Engineer: The target is an ABC transporter ATPase from Calditrichota.

Target sequence: MLDAFSDNARMWAYGFDVRLNPNQFQIVKEHLDAFCQNWQVHGKPVRGAWEMIENQIVMLVTDDDVSGCSIDSSVAVFKELKMTYGLNALDPNLVFFRSKRGIEAVSRPEFQVLVAAGEIDDDTIVFDMTCIRLGDARQGKFERPFKESWHANAFSMKTV

Starting minibinder sequence: MRFRFRRLSEERRRRLFRAFYRYLDREERRKRRLGLEFDYELSGLYRLFRGPDERSFRIFSKFFERHDESSPAYQALRRVYERLQ

The predicted pose of the binder on its target:
Amino acid sequence: MLDAFSDNARMWAYGFDVRLNPNQFQIVKEHLDAFCQNWQVHGKPVRGAWEMIENQIVMLVTDDDVSGCSIDSSVAVFKELKMTYGLNALDPNLVFFRSKRGIEAVSRPEFQVLVAAGEIDDDTIVFDMTCIRLGDARQGKFERPFKESWHANAFSMKTV
Amino acid sequence: MRFRFRRLSEERRRRLFRAFYRYLDREERRKRRLGLEFDYELSGLYRLFRGPDERSFRIFSKFFERHDESSPAYQALRRVYERLQ
Repeated sequence: MLDAFSDNARMWAYGFDVRLNPNQFQIVKEHLDAFCQNWQVHGKPVRGAWEMIENQIVMLVTDDDVSGCSIDSSVAVFKELKMTYGLNALDPNLVFFRSKRGIEAVSRPEFQVLVAAGEIDDDTIVFDMTCIRLGDARQGKFERPFKESWHANAFSMKTV
Repeated sequence: MRFRFRRLSEERRRRLFRAFYRYLDREERRKRRLGLEFDYELSGLYRLFRGPDERSFRIFSKFFERHDESSPAYQALRRVYERLQ
């Protein structure tokens, strides 16, 4: 997992609403590679990299200190992917989790129904897309059991 | 007359599911036209159901077996059931 970067590296997670096919992945790769090569904060280059999880979730990291930065330029590359190619990784209402079919992305109302139906249980692996440190992701705080996640506080399991 | 989803046979659940699916489709279209919002869980059910297929029926069945009978979603299901009688 981005082995050249320290545990203190800042990370962002961006999840596409669909699993990318090979052509779509290549488009995303070209844009992210170009972004990382030209990434600047306050006119200064930063060292950044990205990794794709199962053709659906991007982890973007930098080990330069960007605290206090007023502009999140990484959002701009994903806006371009959405507007030009229809590849949307900017839907804040999506919940990402692992099922027998791989990574799934559903809206919050859909996730609530799945929780209430018992399709999501305590051990279901969910993604905490608010994770901001690579070290936390390495320690199992990015992909984690539903019971240990913020999702367990936001979504109700129906009781009999 | 007391409706209890848990007491329905699979065959009756399948018939109810098909009617409920049509109800959700009609209601979503009506609410979109009028600028109204769906109930949260009805919205989730509608979005999950890609059609009257086996996966959607399984989720429908599991959801309503466990669900609160006073909820808006369950009340909507009860009304669909009553129309089938």

Analyst: All structures here, and the binding outcomes drawn from them, are computed rather than measured.

Engineer: Is the L48I+E65D mutant a better binder than the starting sequence?

Analyst: No, it is predicted to be poorer. Binder Leu48 rests against target Glu110, Val113 and Leu114, while binder Glu65 has no steady partner. The mutant has no reliable pose. Isoleucine branches nearer the backbone and may fit that patch less well, though the substitutions aren't separated.

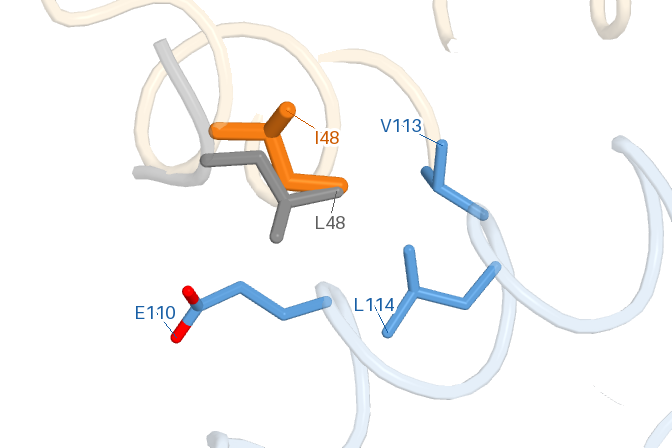
L48I, with the old side chain gray, the new one orange, and target Glu110, Val113 and Leu114 blue. Here and below, any dashes link polar atoms that lie close in one sampled model; the text goes by what most predictions agree on, which may be fewer bonds.

Engineer: Would R55A+R66N be worth keeping?

Analyst: No, predicted binding declines. Binder Arg55 forms a salt bridge with target Glu104, and binder Arg66 lies against target Ala117. Both replacements give up length and charge, and the mutant cannot be placed confidently. Either could be responsible.

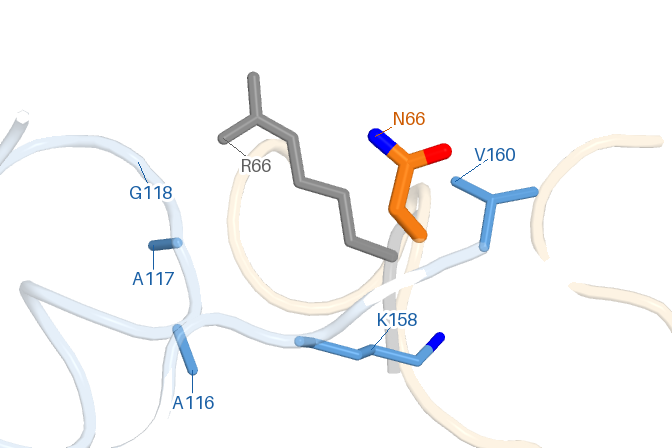
R66N, overlaid on the earlier pose, near target Ala116, Ala117 and Lys158.

Engineer: Is E65Q a downgrade?

Analyst: No, essentially a lateral move in the predictions. Neither side chain holds a target contact, so this charge seems to matter little. The starting design remains the parent sequence.

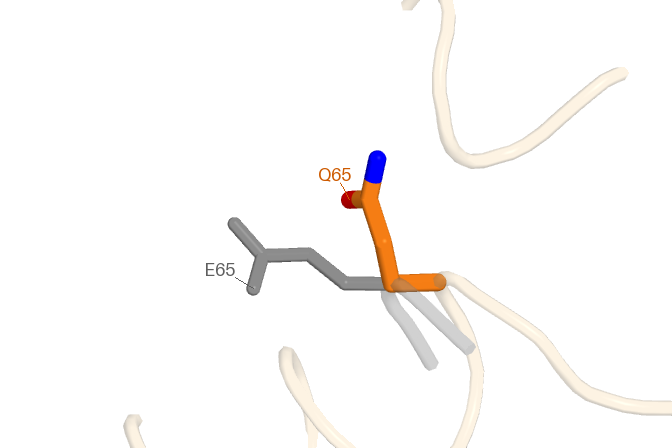
E65Q, with no target residue close enough to draw.

Engineer: Does H67Q push affinity up or down?

Analyst: Up, as modelled, and this becomes the parent sequence. Histidine and glutamine in this binder loop both merely graze target Lys158, so the contacts don't explain the gain.

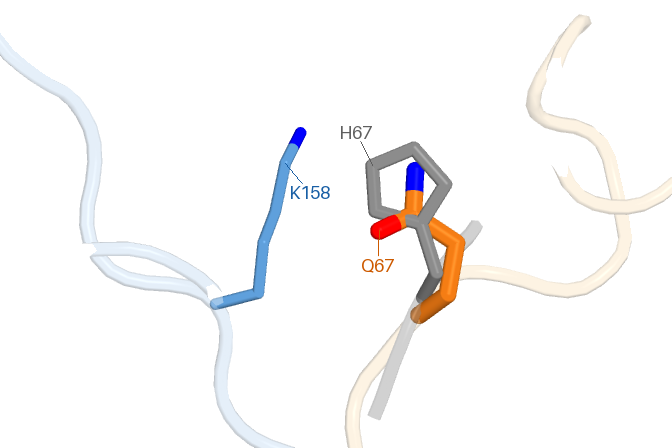
H67Q beside target Lys158.

Engineer: Should Y40W+L45M+R66V keep, gain or lose binding?

Analyst: It is expected to lose a great deal, with no dependable pose. Binder Tyr40 sits against target Arg108, Pro109 and Gln112, and binder Leu45 against target Val113. In the parent sequence, Arg66 hydrogen-bonds to the target backbone at Ala116 and Lys158, which valine's side chain cannot do. Any of these changes could contribute.

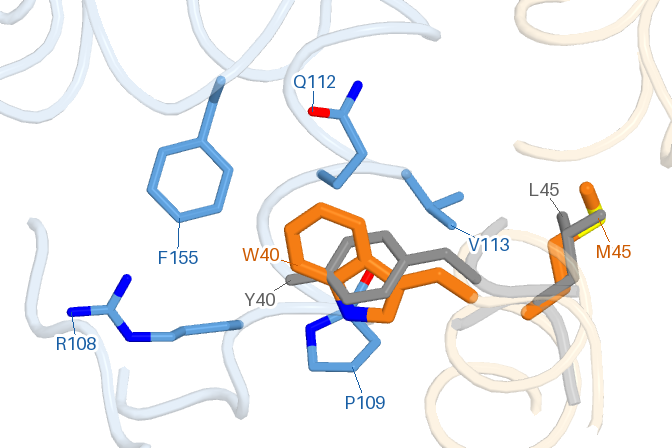
Y40W+L45M near target Arg108, Pro109, Gln112 and Val113.

Engineer: Does R4D+E10P+Q67H make a better binder?

Analyst: No, a worse one by prediction. Binder positions 4 and 10 have no steady target contact before or after. The restored His67 leans on target Ala116, whereas glutamine brushes target Lys158. Undoing the earlier gain may hurt, as may proline in the first helix.

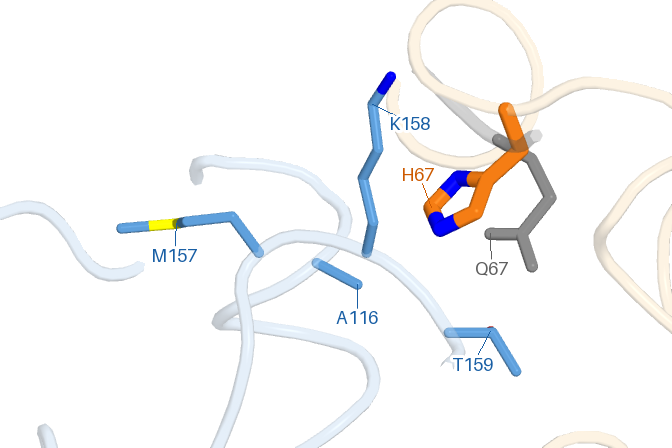
Q67H near target Ala116 and Lys158.

Engineer: Is G44S+R66E better than the parent sequence?

Analyst: No, it is predicted to be far poorer, with no trustworthy placement. Binder Gly44 skims target Pro109, Glu110 and Val113, so serine may crowd them. Glutamate at binder position 66 cannot donate arginine's hydrogen bonds to the target backbone. Neither explanation is isolated.

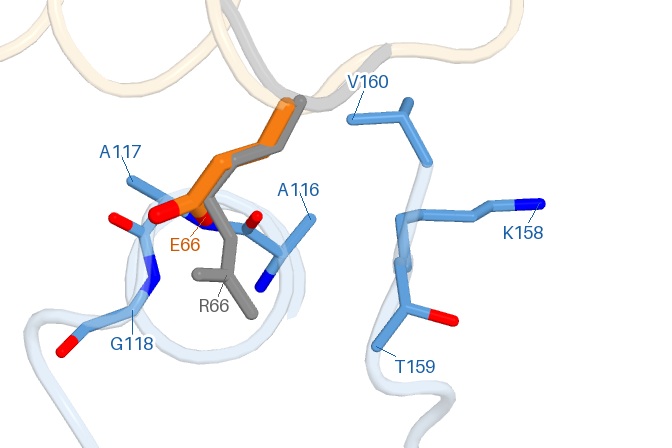
R66E, overlaid on the earlier pose, near target Ala116, Ala117 and Lys158.

Engineer: Would Y40E be worth adopting?

Analyst: No, computed binding declines sharply and the pose becomes uncertain. In this parent sequence, glutamate apparently cannot stand in for the ring that covers target Arg108, Pro109 and Gln112.

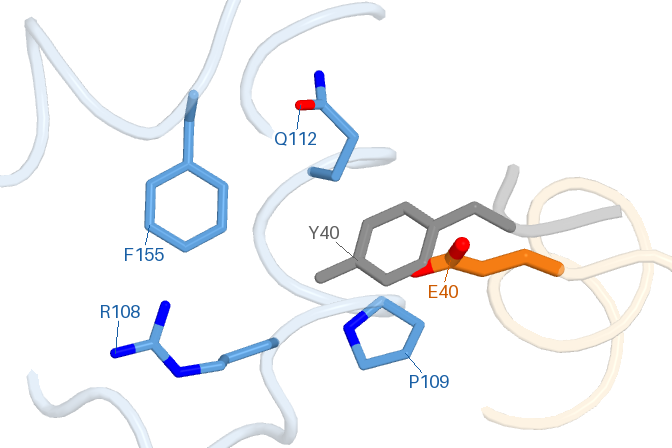
Y40E near target Arg108, Pro109 and Gln112.

Engineer: Should L48E+F63Y count as a downgrade?

Analyst: Yes, a large predicted downgrade, without a settled pose. Binder Leu48 covers target Val113 and Leu114, and binder Phe63 meets target Val113 and Ala116. Adding a charge and a hydroxyl probably suits this nonpolar patch poorly, especially with target Glu110 nearby, but their shares are unknown.

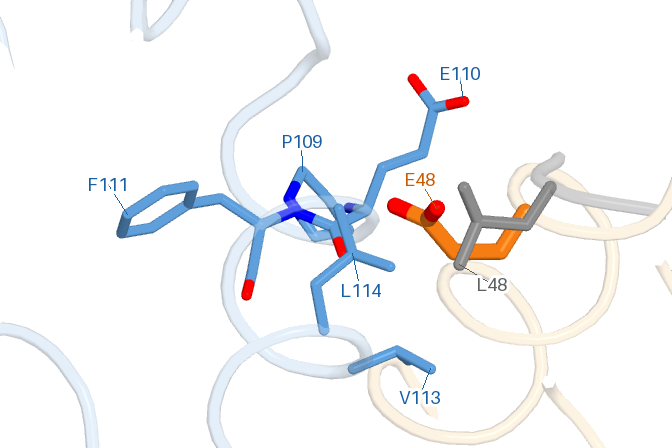
L48E, overlaid on the earlier pose, near target Glu110, Val113 and Leu114.

Engineer: Which way does L48M move affinity?

Analyst: Far down, in the model. Methionine still reaches target Glu110 and Leu114 but loses Val113. Binder Tyr40 and Glu41 also lose their packing against target Arg108 and Gln112, respectively, although binder Gln67 gains a hydrogen bond to target Thr159. Leucine's shape seems to matter beyond its hydrophobicity.

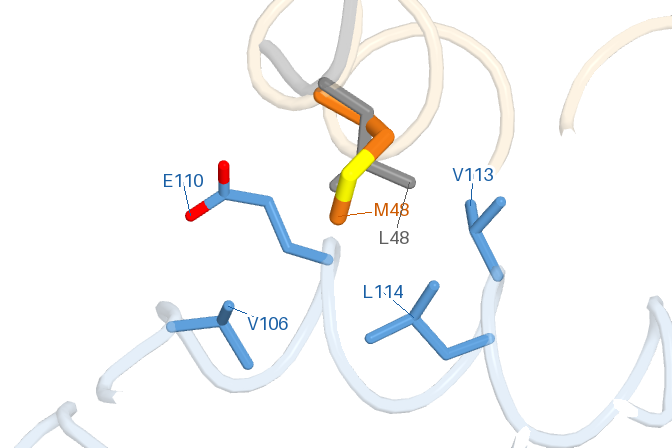
L48M near target Glu110, Val113 and Leu114.

Engineer: Is R66Q expected to keep, gain or lose binding?

Analyst: It is expected to lose heavily, and no convincing pose emerges. This isolates binder Arg66, in the third helix. Glutamine can donate hydrogen bonds, but may lack the reach or charge to engage the target backbone at Ala116 and Lys158.

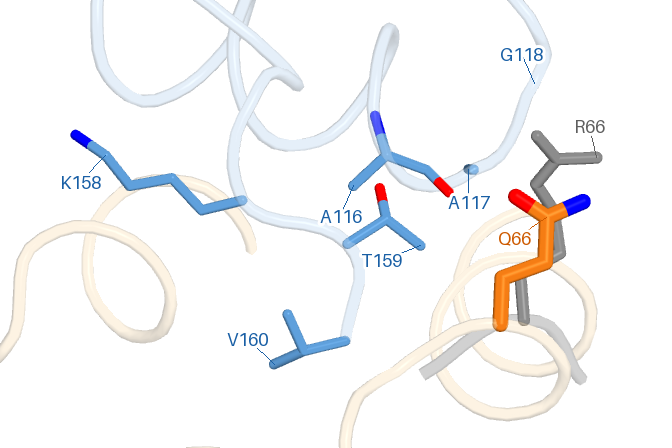
R66Q near target Ala116, Ala117 and Lys158.

Engineer: Does L77V improve the binder?

Analyst: No, it is predicted to be much worse, with its placement unresolved. Binder Leu77, in the fourth helix, has no steady target partner, so contacts don't explain this. Valine might weaken the binder's own fold.

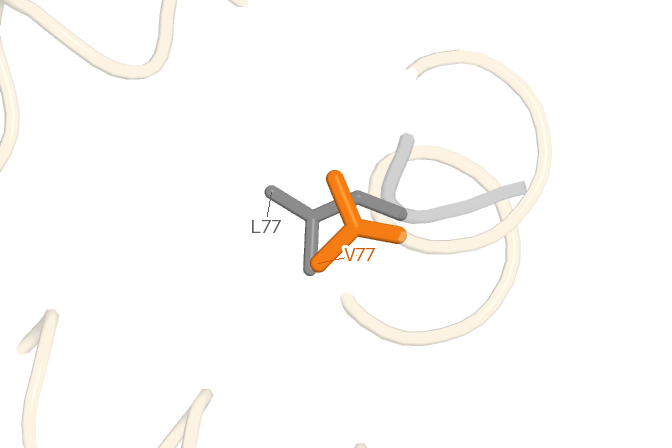
L77V, with no target residue within drawing range.

Engineer: Is R22E+F38L+R83A a better binder than the parent sequence?

Analyst: Yes, it is predicted to be better, and all three substitutions carry forward. None of these positions steadily touches the target before or after. Binder Tyr40 and Glu41 even stop packing against target Arg108 and Gln112, leaving the gain unexplained.

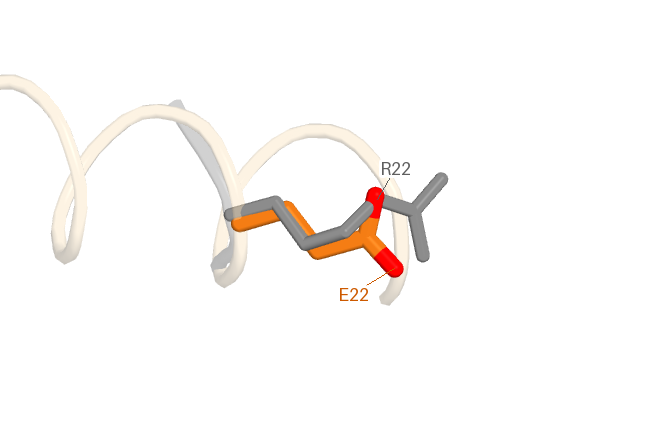
R22E, with no target residue near enough to show.

Engineer: Would Y40E+G51P be worth keeping?

Analyst: Yes, modelled binding improves, making this the parent sequence. Binder Tyr40 hydrogen-bonds to the backbone of target Arg108 and contacts Pro109 and Gln112; glutamate keeps only Pro109. Binder loop position 51 stays off the target. Binder Arg55, Ile59 and Asp68 gain packing against target Arg101, Leu114 and Val160, respectively. Since Y40E alone fares badly in the earlier parent sequence, its effect probably depends on the proline or the intervening substitutions.

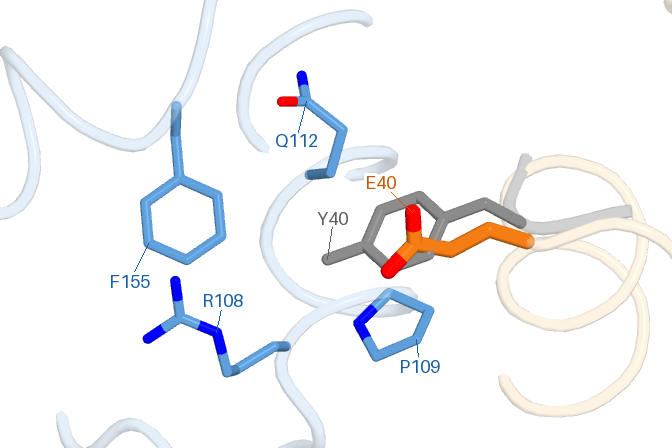
Y40E beside target Arg108, Pro109 and Gln112.

Engineer: Is R55N a downgrade?

Analyst: Yes, a steep one in the predictions. Binder Arg55 pairs with target Glu104 and lies against target Arg101 despite their like charges. Asparagine holds neither contact, suggesting that this site needs a long, positive side chain.

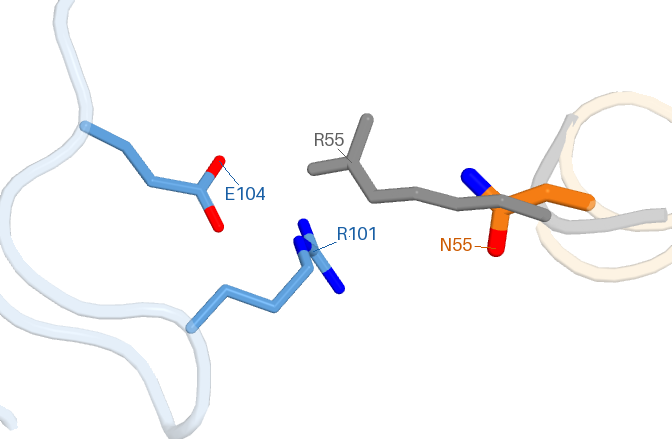
R55N near target Arg101 and Glu104.

Engineer: Does R55S+F63M+R66H send affinity up or down?

Analyst: Far down, as computed, with no reliable pose. The binder gives up the arginine paired with target Glu104, the ring on target Val113 and Ala116, and the arginine bonded to that alanine's backbone. Both arginines are sensitive individually, so the cost of F63M is unclear.

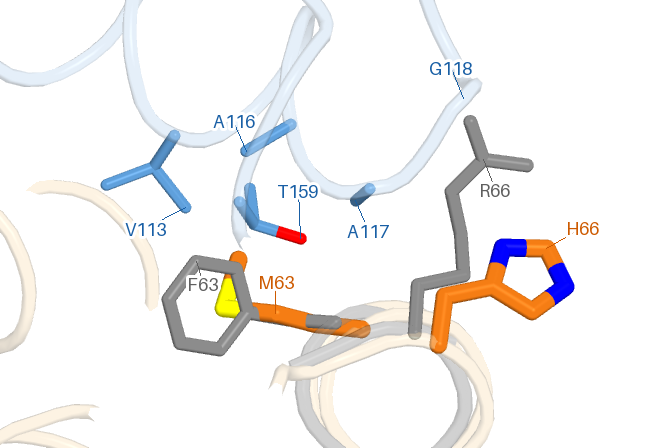
F63M+R66H, overlaid on the earlier pose, near target Val113, Ala116 and Ala117.

Engineer: Should R47G keep, gain or lose binding?

Analyst: It is expected to gain, and it joins the parent sequence. Binder Arg47, in the second helix, hydrogen-bonds to target Ser107 and presses on Glu110, whereas glycine only grazes Glu110. The lost contacts don't account for the improvement.

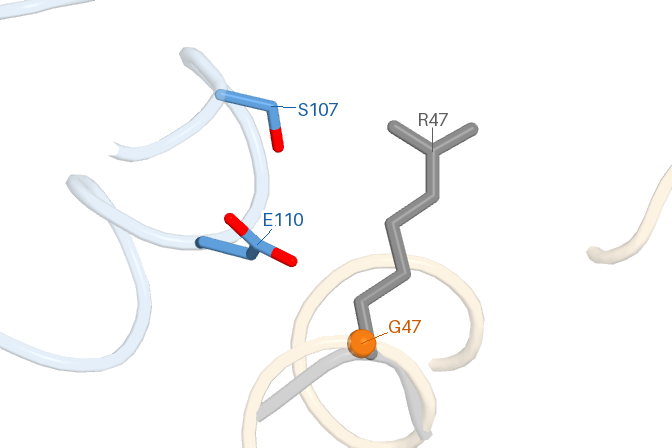
R47G near target Ser107 and Glu110.

Engineer: Does R58K make a better binder?

Analyst: No, it is predicted to be about the same, so Arg58 stays. Lysine loses the salt bridge to target Glu119 but also the proximity to positive target Arg101, and these effects may offset. Binder Lys62 also loses packing against target Glu119.

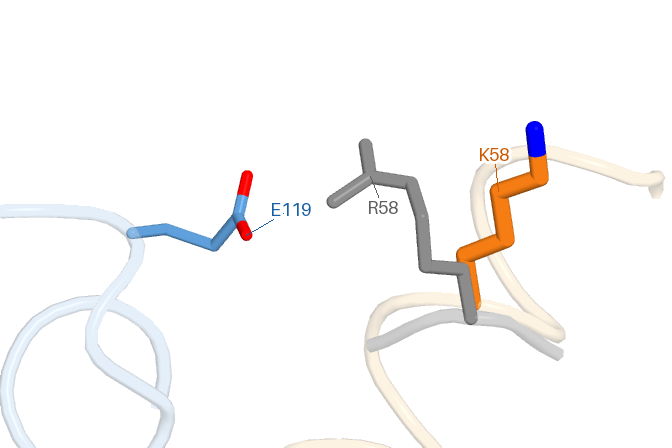
R58K near target Glu119.

Engineer: Which design is best overall?

Analyst: The one carrying R22E+F38L+Y40E+R47G+G51P+H67Q+R83A, predicted to bind far better than the start, with a confidently modelled interface.

Final sequence: MRFRFRRLSEERRRRLFRAFYEYLDREERRKRRLGLELDEELSGLYGLFRPPDERSFRIFSKFFERQDESSPAYQALRRVYEALQ

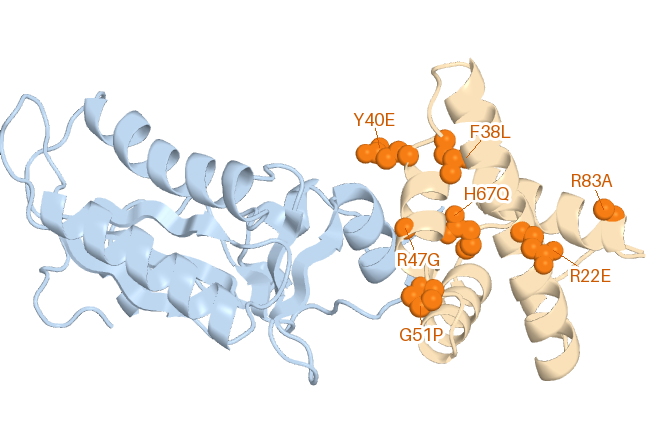
The final complex, with the target pale blue, the binder pale orange and side chains that differ from the start as orange spheres.

Engineer: What does this target want from a binder?

Analyst: The predictions favor nonpolar side chains over the target helix bearing Val113, Leu114 and Ala116, supplied by binder Leu45, Leu48, Ile59 and Phe63, with the clearest evidence for leucine at 48. Around them, they favor long, positive side chains: binder Arg55 toward target Glu104, and binder Arg66 against target Ala117. Binder Lys62 and Arg58 pair with target Glu119, though position 58 tolerates lysine. Glutamine is preferred to histidine at binder position 67.

They disfavor shortening or neutralizing binder Arg55 and Arg66, reshaping Leu48, and placing valine at 77 despite its lack of target contacts. Glutamate at binder position 40 is favored only in company with other substitutions.